# Designing a minibinder against YoaO

The target is the uncharacterized protein YoaO from Bacillus subtilis.

Target sequence: KYEGSGKSGLWMSNLEKSDKTSIGPNYFLNLYWQGSKKEEKWTVVERITLYVDGEKYQDDNVDEYDLSEYTGDEMPGGGRMEDHISTFDYMPEDEVIGHDVLVKVEWRTGQKKQTEAIKLHKKPWYKK

Starting binder sequence: GKLSFEDFADRFAVEVIENLLHLPEEEIMEIAEKRMDEQGFAKHDKKRIRFMIEPIYARAKAQ

The predicted pose of the binder on its target:
């Protein structure tokens, strides 16, 4: 429902509604690398920050996300590697839907550190 | 069988609200990690559960 791309073309992000609603309707954040596969191997996301109506709402600054681990490949011992980052589970619908949502991503490719903000745009409810 | 992350998180969120709010947040995190290890969840899933637990705990304590 909410989605956007960064100006660099390197990131796409959306809010996805969870199918699991035991404690109410809720959303989580997906973050997708859109750059080259070559650069992906050397890219590490250092911090993800979510802002709602201009205020910090969630801040993932504890560990890094090494994009080489998000290939979607099947693993030898069974299971599948994730193919994108998902985080900030259980955001209540009324706290995010209807609000201005912005995702800030801090990352490095090799030694080059970069920061970008991605504005998530509400998809018009009348549009299919 | 193994639960998906989404199924696990949903059930655990209910358990936190109903039974675990008396514990320090770090102990809730440790319980989650232990159960996820027992069910074979990946390292990334354990990071992800943290960002589910934090807001639930914070909202409950703000009351």
């Amino acid at each position: 429902k909410y989605e956007g791309s960064g100006k660099s073309g390197l990131w796409m992000s959306n809010l996805e509604k969870s199918d699991k609603t035991s404690i109410g309707p809720n959303y989580f954040l997906n973050l997708y690398w859109q750059g080259s596969k070559k650069e992906e191997k050397w890219t590490v996301v250092e911090r993800i920050t979510l802002y709602v109506d201009g205020e910090k709402y969630q801040d993932d600054n504890v560990d890094e996300y090494d994009l080489s681990e998000y290939t979607g490949d099947e693993m030898p011992g069974g299971g599948r590697m994730e193919d994108h980052i998902s985080t900030f589970d259980y955001m209540p619908e009324d706290e995010v839907i209807g609000h201005d949502v912005l995702v800030k991503v801090e990352w490095r490719t090799g030694q080059k550190k970069q920061t970008e903000a991605i504005k998530l745009h509400k998809k018009p409810w009348y549009k299919k | 069988g193994k639960l998906s992350f989404e199924d696990f998180a949903d059930r655990f969120a209910v358990e936190v609200i109903e039974n675990l709010l008396h514990l320090p947040e770090e102990e809730i995190m440790e319980i989650a990690e232990k159960r996820m290890d027992e069910q074979g969840f990946a390292k990334h899933d354990k990071k992800r559960i943290r960002f589910m637990i934090e807001p639930i705990y914070a909202r409950a304590k703000a009351q």

Every structure and effect described here comes from computational prediction, not from measurement.

## Helix 3 and the target's acidic surface

The first variant makes two swaps in the binder's helix 3, His44Gln and Pro55Arg. His44 hydrogen-bonds to target Tyr70, while Pro55 only grazes target Gln58 and Asp89. The pair probably improves binding, by a large predicted margin. Gln44 hydrogen-bonds to the backbone of target Asp63 and Glu64, and Arg55 lies against target Tyr57 and forms a salt bridge with Glu95. Either swap could drive the gain. Both carry forward into the parent, the best design so far, on which the next variant is built.

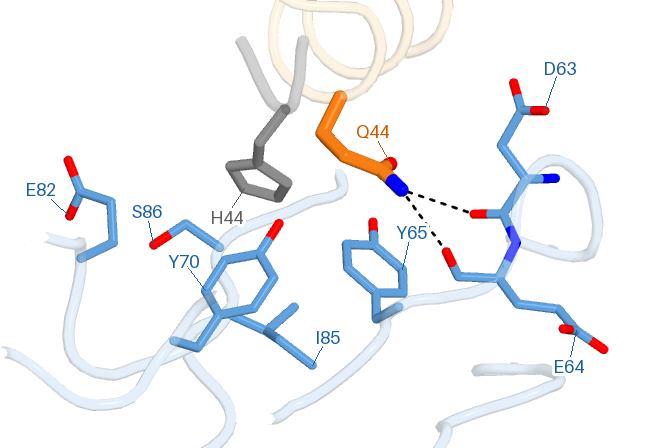
His44Gln near target Asp63, Glu64, Tyr65 and Tyr70, with the old side chain gray, the new one orange and target residues blue. Each close-up shows one of several predicted models, with close polar atoms joined by dashes; the description keeps to bonds found in a majority of the models.

Gln44His returns histidine to the binder in place of the glutamine that bonds to the target backbone. This variant is predicted to bind more strongly than the parent, and replaces it. His44 keeps the bond to target Glu64 and rests on Asp63 and Tyr65, perhaps helped by its flat ring. Only Pro55Arg now differs from the start, so that swap is beneficial by itself.

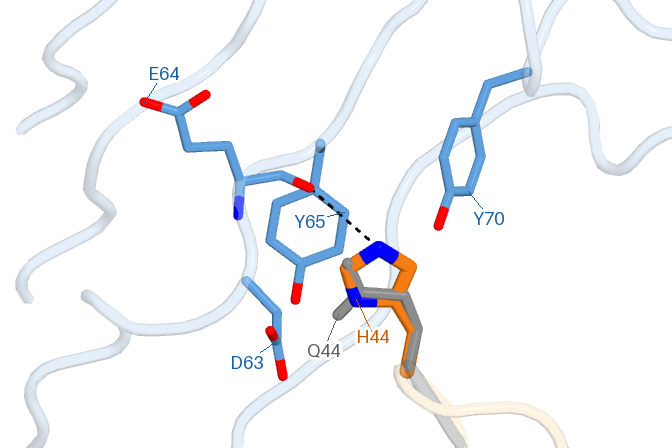
Gln44His beside target Asp63, Glu64, Tyr65 and Tyr70.

Next door, Lys43His changes a binder lysine that leans on target Asp63. Think of it as a predicted downgrade to binding. His43 gains a hydrogen bond to that aspartate, but binder His44 loses its bond to the target backbone. Giving up a positive charge beside an acidic stretch may also cost something.

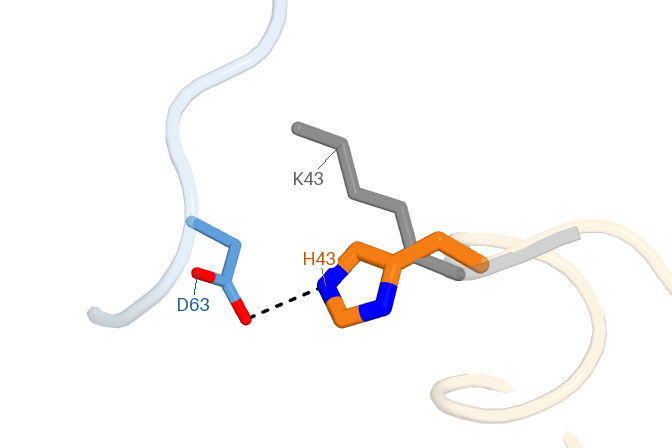
Lys43His next to target Asp63.

Phe51Val and Arg59His come together. Binder Phe51 covers target Asp59, Asp60 and Phe88, while Arg59 pairs with target Asp94 and Glu95. Introduced into the binder, the swaps severely compromise predicted affinity. Val51 still reaches target Asp60 and Phe88, but His59 has just a hydrogen bond to target Glu95. Both the smaller nonpolar surface and the lost salt bridges could contribute.

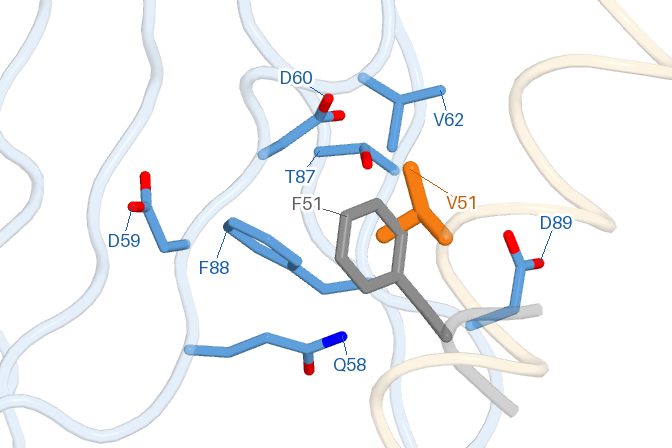
Phe51Val among target Gln58, Asp59, Asp60, Val62 and Phe88.

Arg48Glu reverses the charge of a binder residue that touches target Ser86 and forms a salt bridge with Asp89. In the prediction, it seems to hurt binding badly. No reliable arrangement of the complex emerges, so new contacts cannot be assigned. The likely cause is that attraction to target Asp89 becomes repulsion.

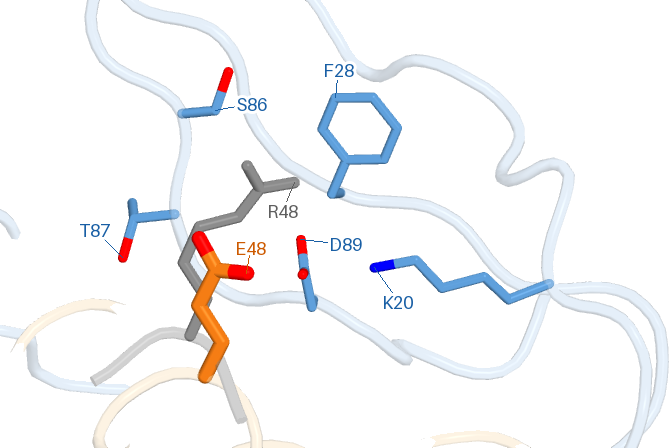
Arg48Glu with target Ser86, Thr87 and Asp89.

## Helix 1 and position 44

Ala9Met is paired with His44Arg. In the binder, Ala9 of helix 1 brushes target Tyr90, and His44 sits against target Asp63, Glu64 and Tyr65. Should these swaps be made, recognition of the target is expected to deteriorate. Met9 reaches target Asp89 and Tyr90, while Arg44 turns toward target Tyr70 and pairs with Glu69. These contacts look reasonable and do not clearly explain the decline.

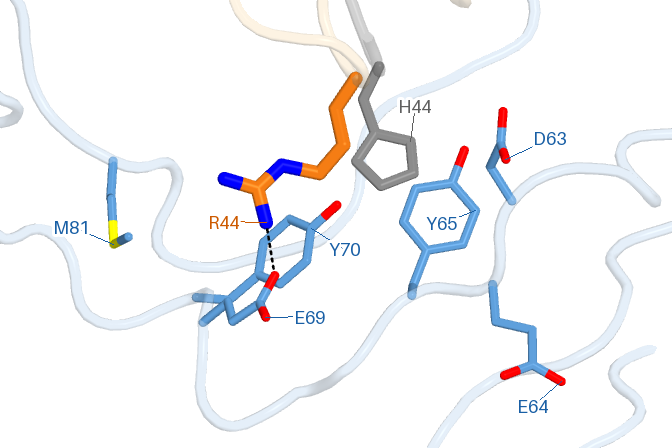
His44Arg near target Asp63, Glu64, Tyr65, Glu69 and Tyr70.

Asp10Gln and Ala13Tyr both alter helix 1. Binder Asp10 touches target Lys20 and hydrogen-bonds to Ser22 and Tyr90, while Ala13 nestles against target Ile23 and Tyr90. Together they probably impair binding, and the predicted loss is large. The binder can no longer be placed with confidence. Disrupted hydrogen bonds, crowding by the tyrosine ring, or both may be responsible.

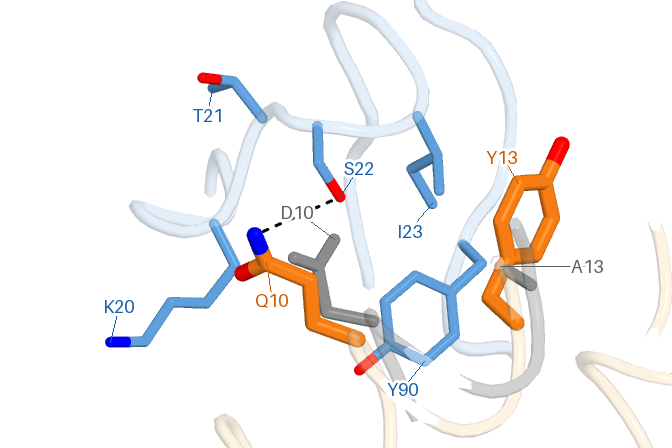
Asp10Gln and Ala13Tyr with target Lys20, Ser22, Ile23 and Tyr90.

Ala9Lys and His44Gln revisit the binder alanine that skims target Tyr90 and the histidine bonded to the backbone of target Glu64. The variant is computed to bind slightly more strongly, and becomes the parent. Lys9 forms a salt bridge with target Asp89, and Gln44 again bonds to the backbone of target Asp63 and Glu64. Since histidine outperforms glutamine in the earlier single swap, the lysine is the likelier source of the gain, though it is not tested alone.

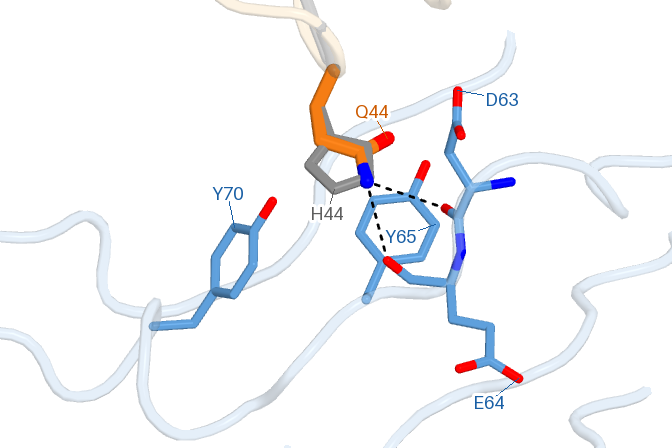
His44Gln beside target Asp63, Glu64, Tyr65 and Tyr70.

## Around target Asp89, Tyr65 and Lys20

Arg48His and Arg55Phe replace two binder arginines, partners of target Asp89 and Glu95 respectively. Think of the pair as a major downgrade to predicted binding. The binder shifts: His48 hydrogen-bonds to target Asp73, Asp89 and the backbone of Glu74, and Phe55 settles on target Ile23, Tyr90 and Pro92. These contacts apparently cannot make up for the lost salt bridges.

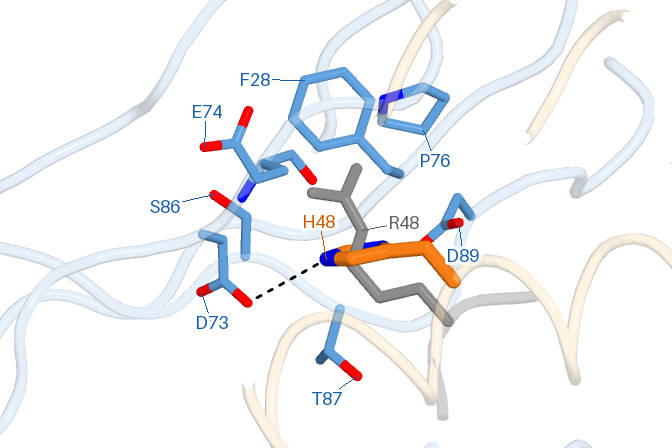
Arg48His among target Asp73, Glu74, Ser86 and Asp89.

Lys9Tyr and Gln44Ile exchange the binder lysine paired with target Asp89 and the glutamine bonded to the target backbone. With both introduced, modelled affinity falls sharply. Tyr9 lies on target Asp89 and Tyr90 but offers no charge, and Ile44 scarcely reaches target Tyr65 and Tyr70. Each swap removes a polar interaction, so both may share the cost.

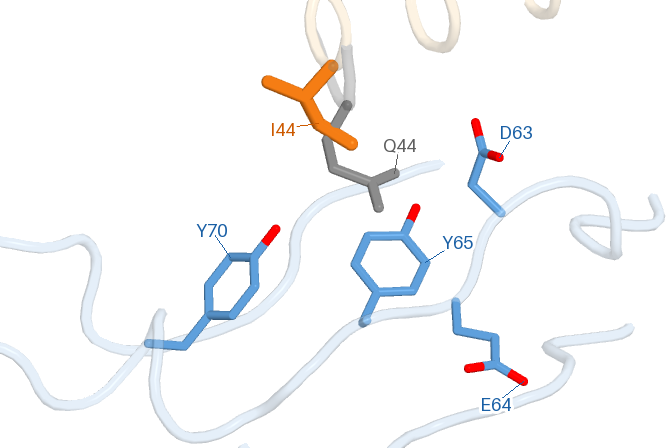
Gln44Ile near target Asp63, Glu64, Tyr65 and Tyr70.

Asp7Lys comes with Ala13Leu. Binder Asp7 forms a salt bridge with target Lys20, and Ala13 touches target Ile23. The combination seems, by prediction, to hurt binding greatly. Lys7 finds no lasting partner, Leu13 contacts target Ile23 and Tyr90, and the binder moves on the surface. Repulsion from target Lys20 or extra bulk at position 13 could displace helix 1.

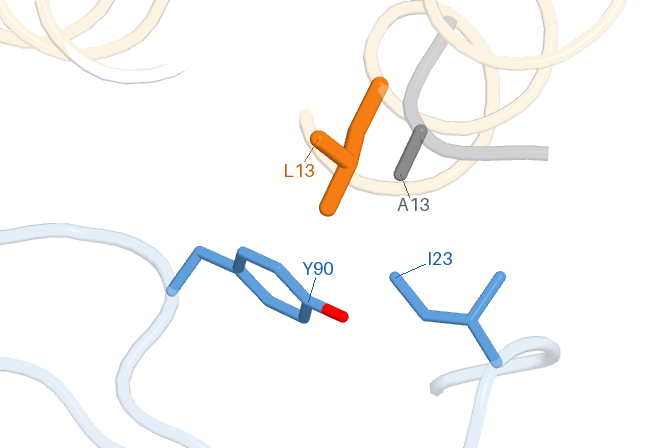
Ala13Leu beside target Ile23 and Tyr90.

Gln44Val changes only the binder glutamine that bonds to the backbone of target Asp63 and Glu64 and rests on Tyr65. With this swap, recognition of the target is expected to weaken. Val44 makes just a glancing contact with target Tyr70. Its short, nonpolar side chain cannot form hydrogen bonds, which suggests that reach and polarity matter here.

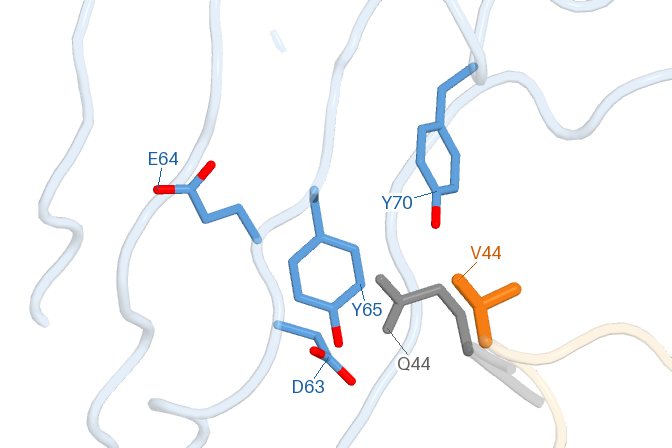
Gln44Val with target Asp63, Glu64, Tyr65 and Tyr70.

## The middle of helix 3

Phe51Thr and Ile56Met alter the binder ring lying over target Asp59, Asp60 and Phe88, and the isoleucine against target Ile23 and Tyr90. They probably impair binding, with a large computed drop. Thr51 retains only target Asp60, and Met56 hardly meets target Ile23. The binder shifts and its Gln44 lets go of the target backbone, so nonpolar packing here may help seat the whole helix.

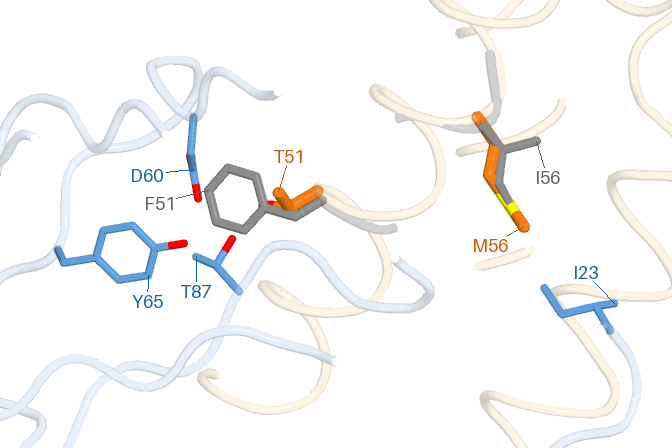
Phe51Thr and Ile56Met near target Ile23, Asp60, Tyr65 and Thr87, with the old binder laid onto the new pose.

Phe51Gln replaces the same ring, now alongside Arg55Val. Binder Arg55 touches target Tyr57, Tyr90 and Pro92 and pairs with Glu95. This variant is predicted to bind far less strongly than the parent. Gln51 contacts target Asp60 and Phe88, and Val55 contacts target Gln58 and Phe88. The missing ring and salt bridge are both plausible causes, and binder Gln44 again loses its bonds to the backbone.

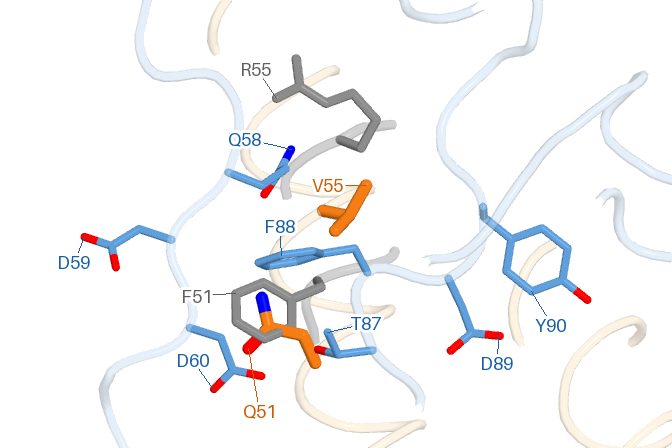
Arg55Val and Phe51Gln among target Gln58, Asp60, Phe88 and Tyr90.

Phe51Ile and Arg55Trp put hydrophobic residues in place of those same binder partners of target Phe88 and Glu95. Think of this as a downgrade to modelled binding. Ile51 touches only target Asp60, while Trp55 spreads over target Tyr57, Gln58 and Tyr90 and hydrogen-bonds to the Tyr90 backbone. The broad indole may offer some compensation, since the loss is smaller than in the previous variant.

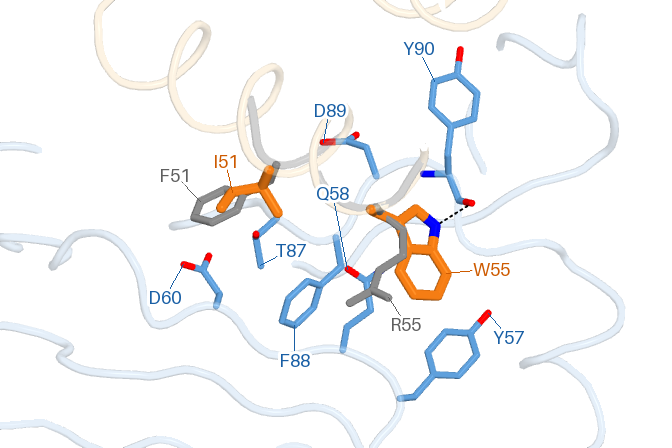
Arg55Trp and Phe51Ile near target Tyr57, Gln58, Asp60, Phe88 and Tyr90, with the old binder laid onto the new pose.

## The edges of the interface

Asp7Tyr and Gln44Ile change the binder's partners for target Lys20 and for the backbone of target Asp63 and Glu64. Introduced together, they lower predicted affinity. Tyr7 only skims target Lys20, and Ile44 rests on target Tyr65 without hydrogen bonds. Binder Arg55 also loses its salt bridge. Weaker polar pairing is the likely reason, though neither swap can be singled out.

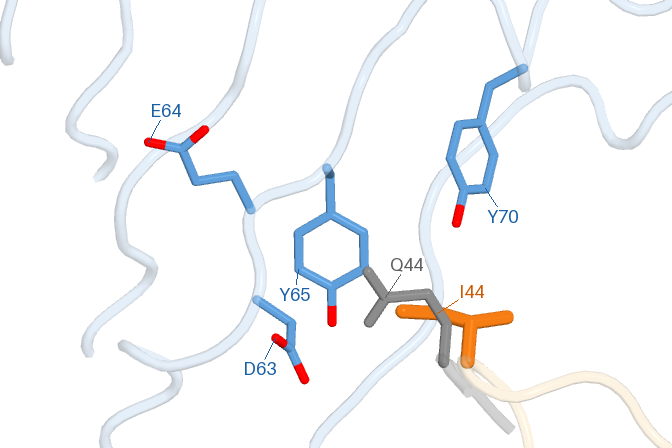
Gln44Ile beside target Asp63, Glu64, Tyr65 and Tyr70.

Ile17Leu and Glu18Lys lie toward the end of the binder's helix 1, where Ile17 touches target Ile23 and Glu18 has no regular partner. The pair seems neutral for predicted binding, and the parent stays. Leu17 still meets target Ile23, and Lys18 remains unengaged. Presumably one aliphatic residue stands in for another, while the charge reversal falls outside the interface.

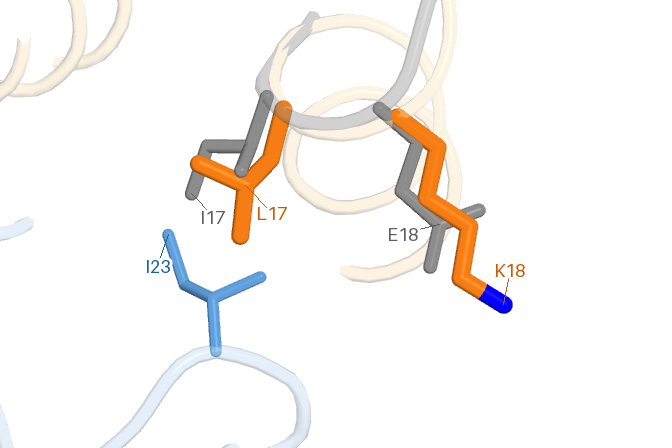
Ile17Leu and Glu18Lys with target Ile23.

Val14Ala accompanies Gln44Arg. Binder Val14 lightly touches target Ser22 and Ile23, and Gln44 holds the backbone of target Asp63 and Glu64. Should both swaps be made, recognition is expected to continue about unchanged, so neither is kept. Ala14 remains marginal, while Arg44 pairs with target Glu69 and hydrogen-bonds to Tyr70. One set of polar contacts may be substituting for another.

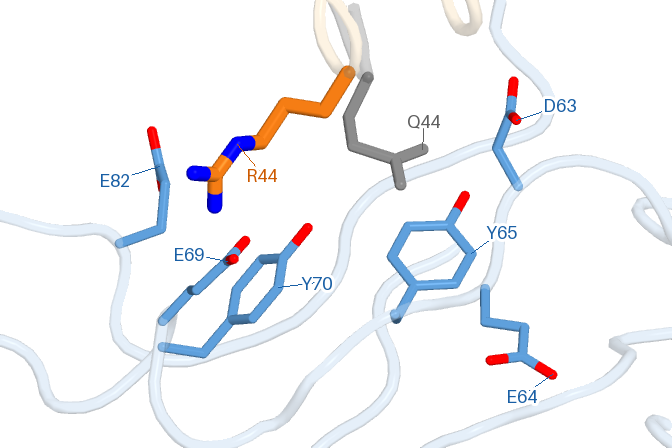
Gln44Arg among target Asp63, Glu64, Tyr65, Glu69 and Tyr70.

## The whole interface

The best design overall carries Ala9Lys, His44Gln and Pro55Arg. It is predicted to bind far better than the starting design, and its interface is modelled with confidence.

Final binder sequence: GKLSFEDFKDRFAVEVIENLLHLPEEEIMEIAEKRMDEQGFAKQDKKRIRFMIERIYARAKAQ

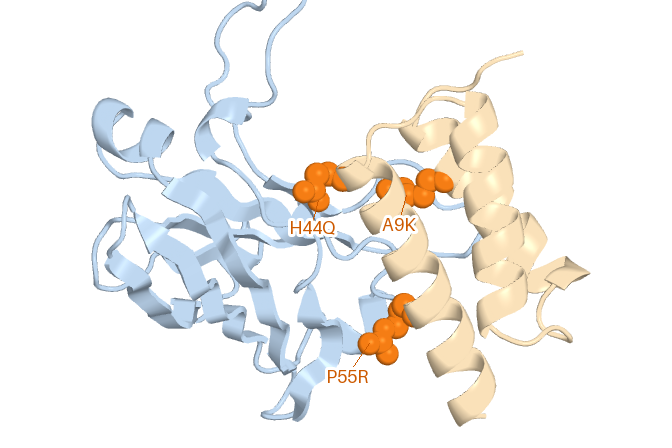
The final complex, with the target pale blue, the binder pale orange and the side chains that differ from the start as orange spheres.

The predictions favor a positively charged helix 3 facing YoaO's acidic residues. The clearest evidence is for binder Arg48, paired with target Asp89, and Arg55, paired with target Glu95. Binder Lys43 is preferred to histidine beside target Asp63. Binder Lys47 adds a salt bridge to target Asp60, as Arg59 does to target Asp94 and Glu95.

In the same helix, Phe51 appears worth keeping against target Phe88: every replacement fares worse, although each comes with a second swap. Position 44 favors a side chain that can hydrogen-bond. Histidine beats glutamine in their direct comparison, and arginine gives mixed results in paired swaps.

On helix 1, where all the evidence comes from paired swaps, the predictions favor Asp7 and Asp10 facing target Lys20 and Ser22, and tentatively Lys9 facing target Asp89. Against target Ile23, they favor a small residue at binder position 13 and accept either isoleucine or leucine at 17.

The changes to avoid in the binder, on these predictions, are an acid at 48, loss of the interface arginines or the ring at 51, valine or isoleucine at 44, and probably added bulk at 13 or removal of the aspartates near target Lys20.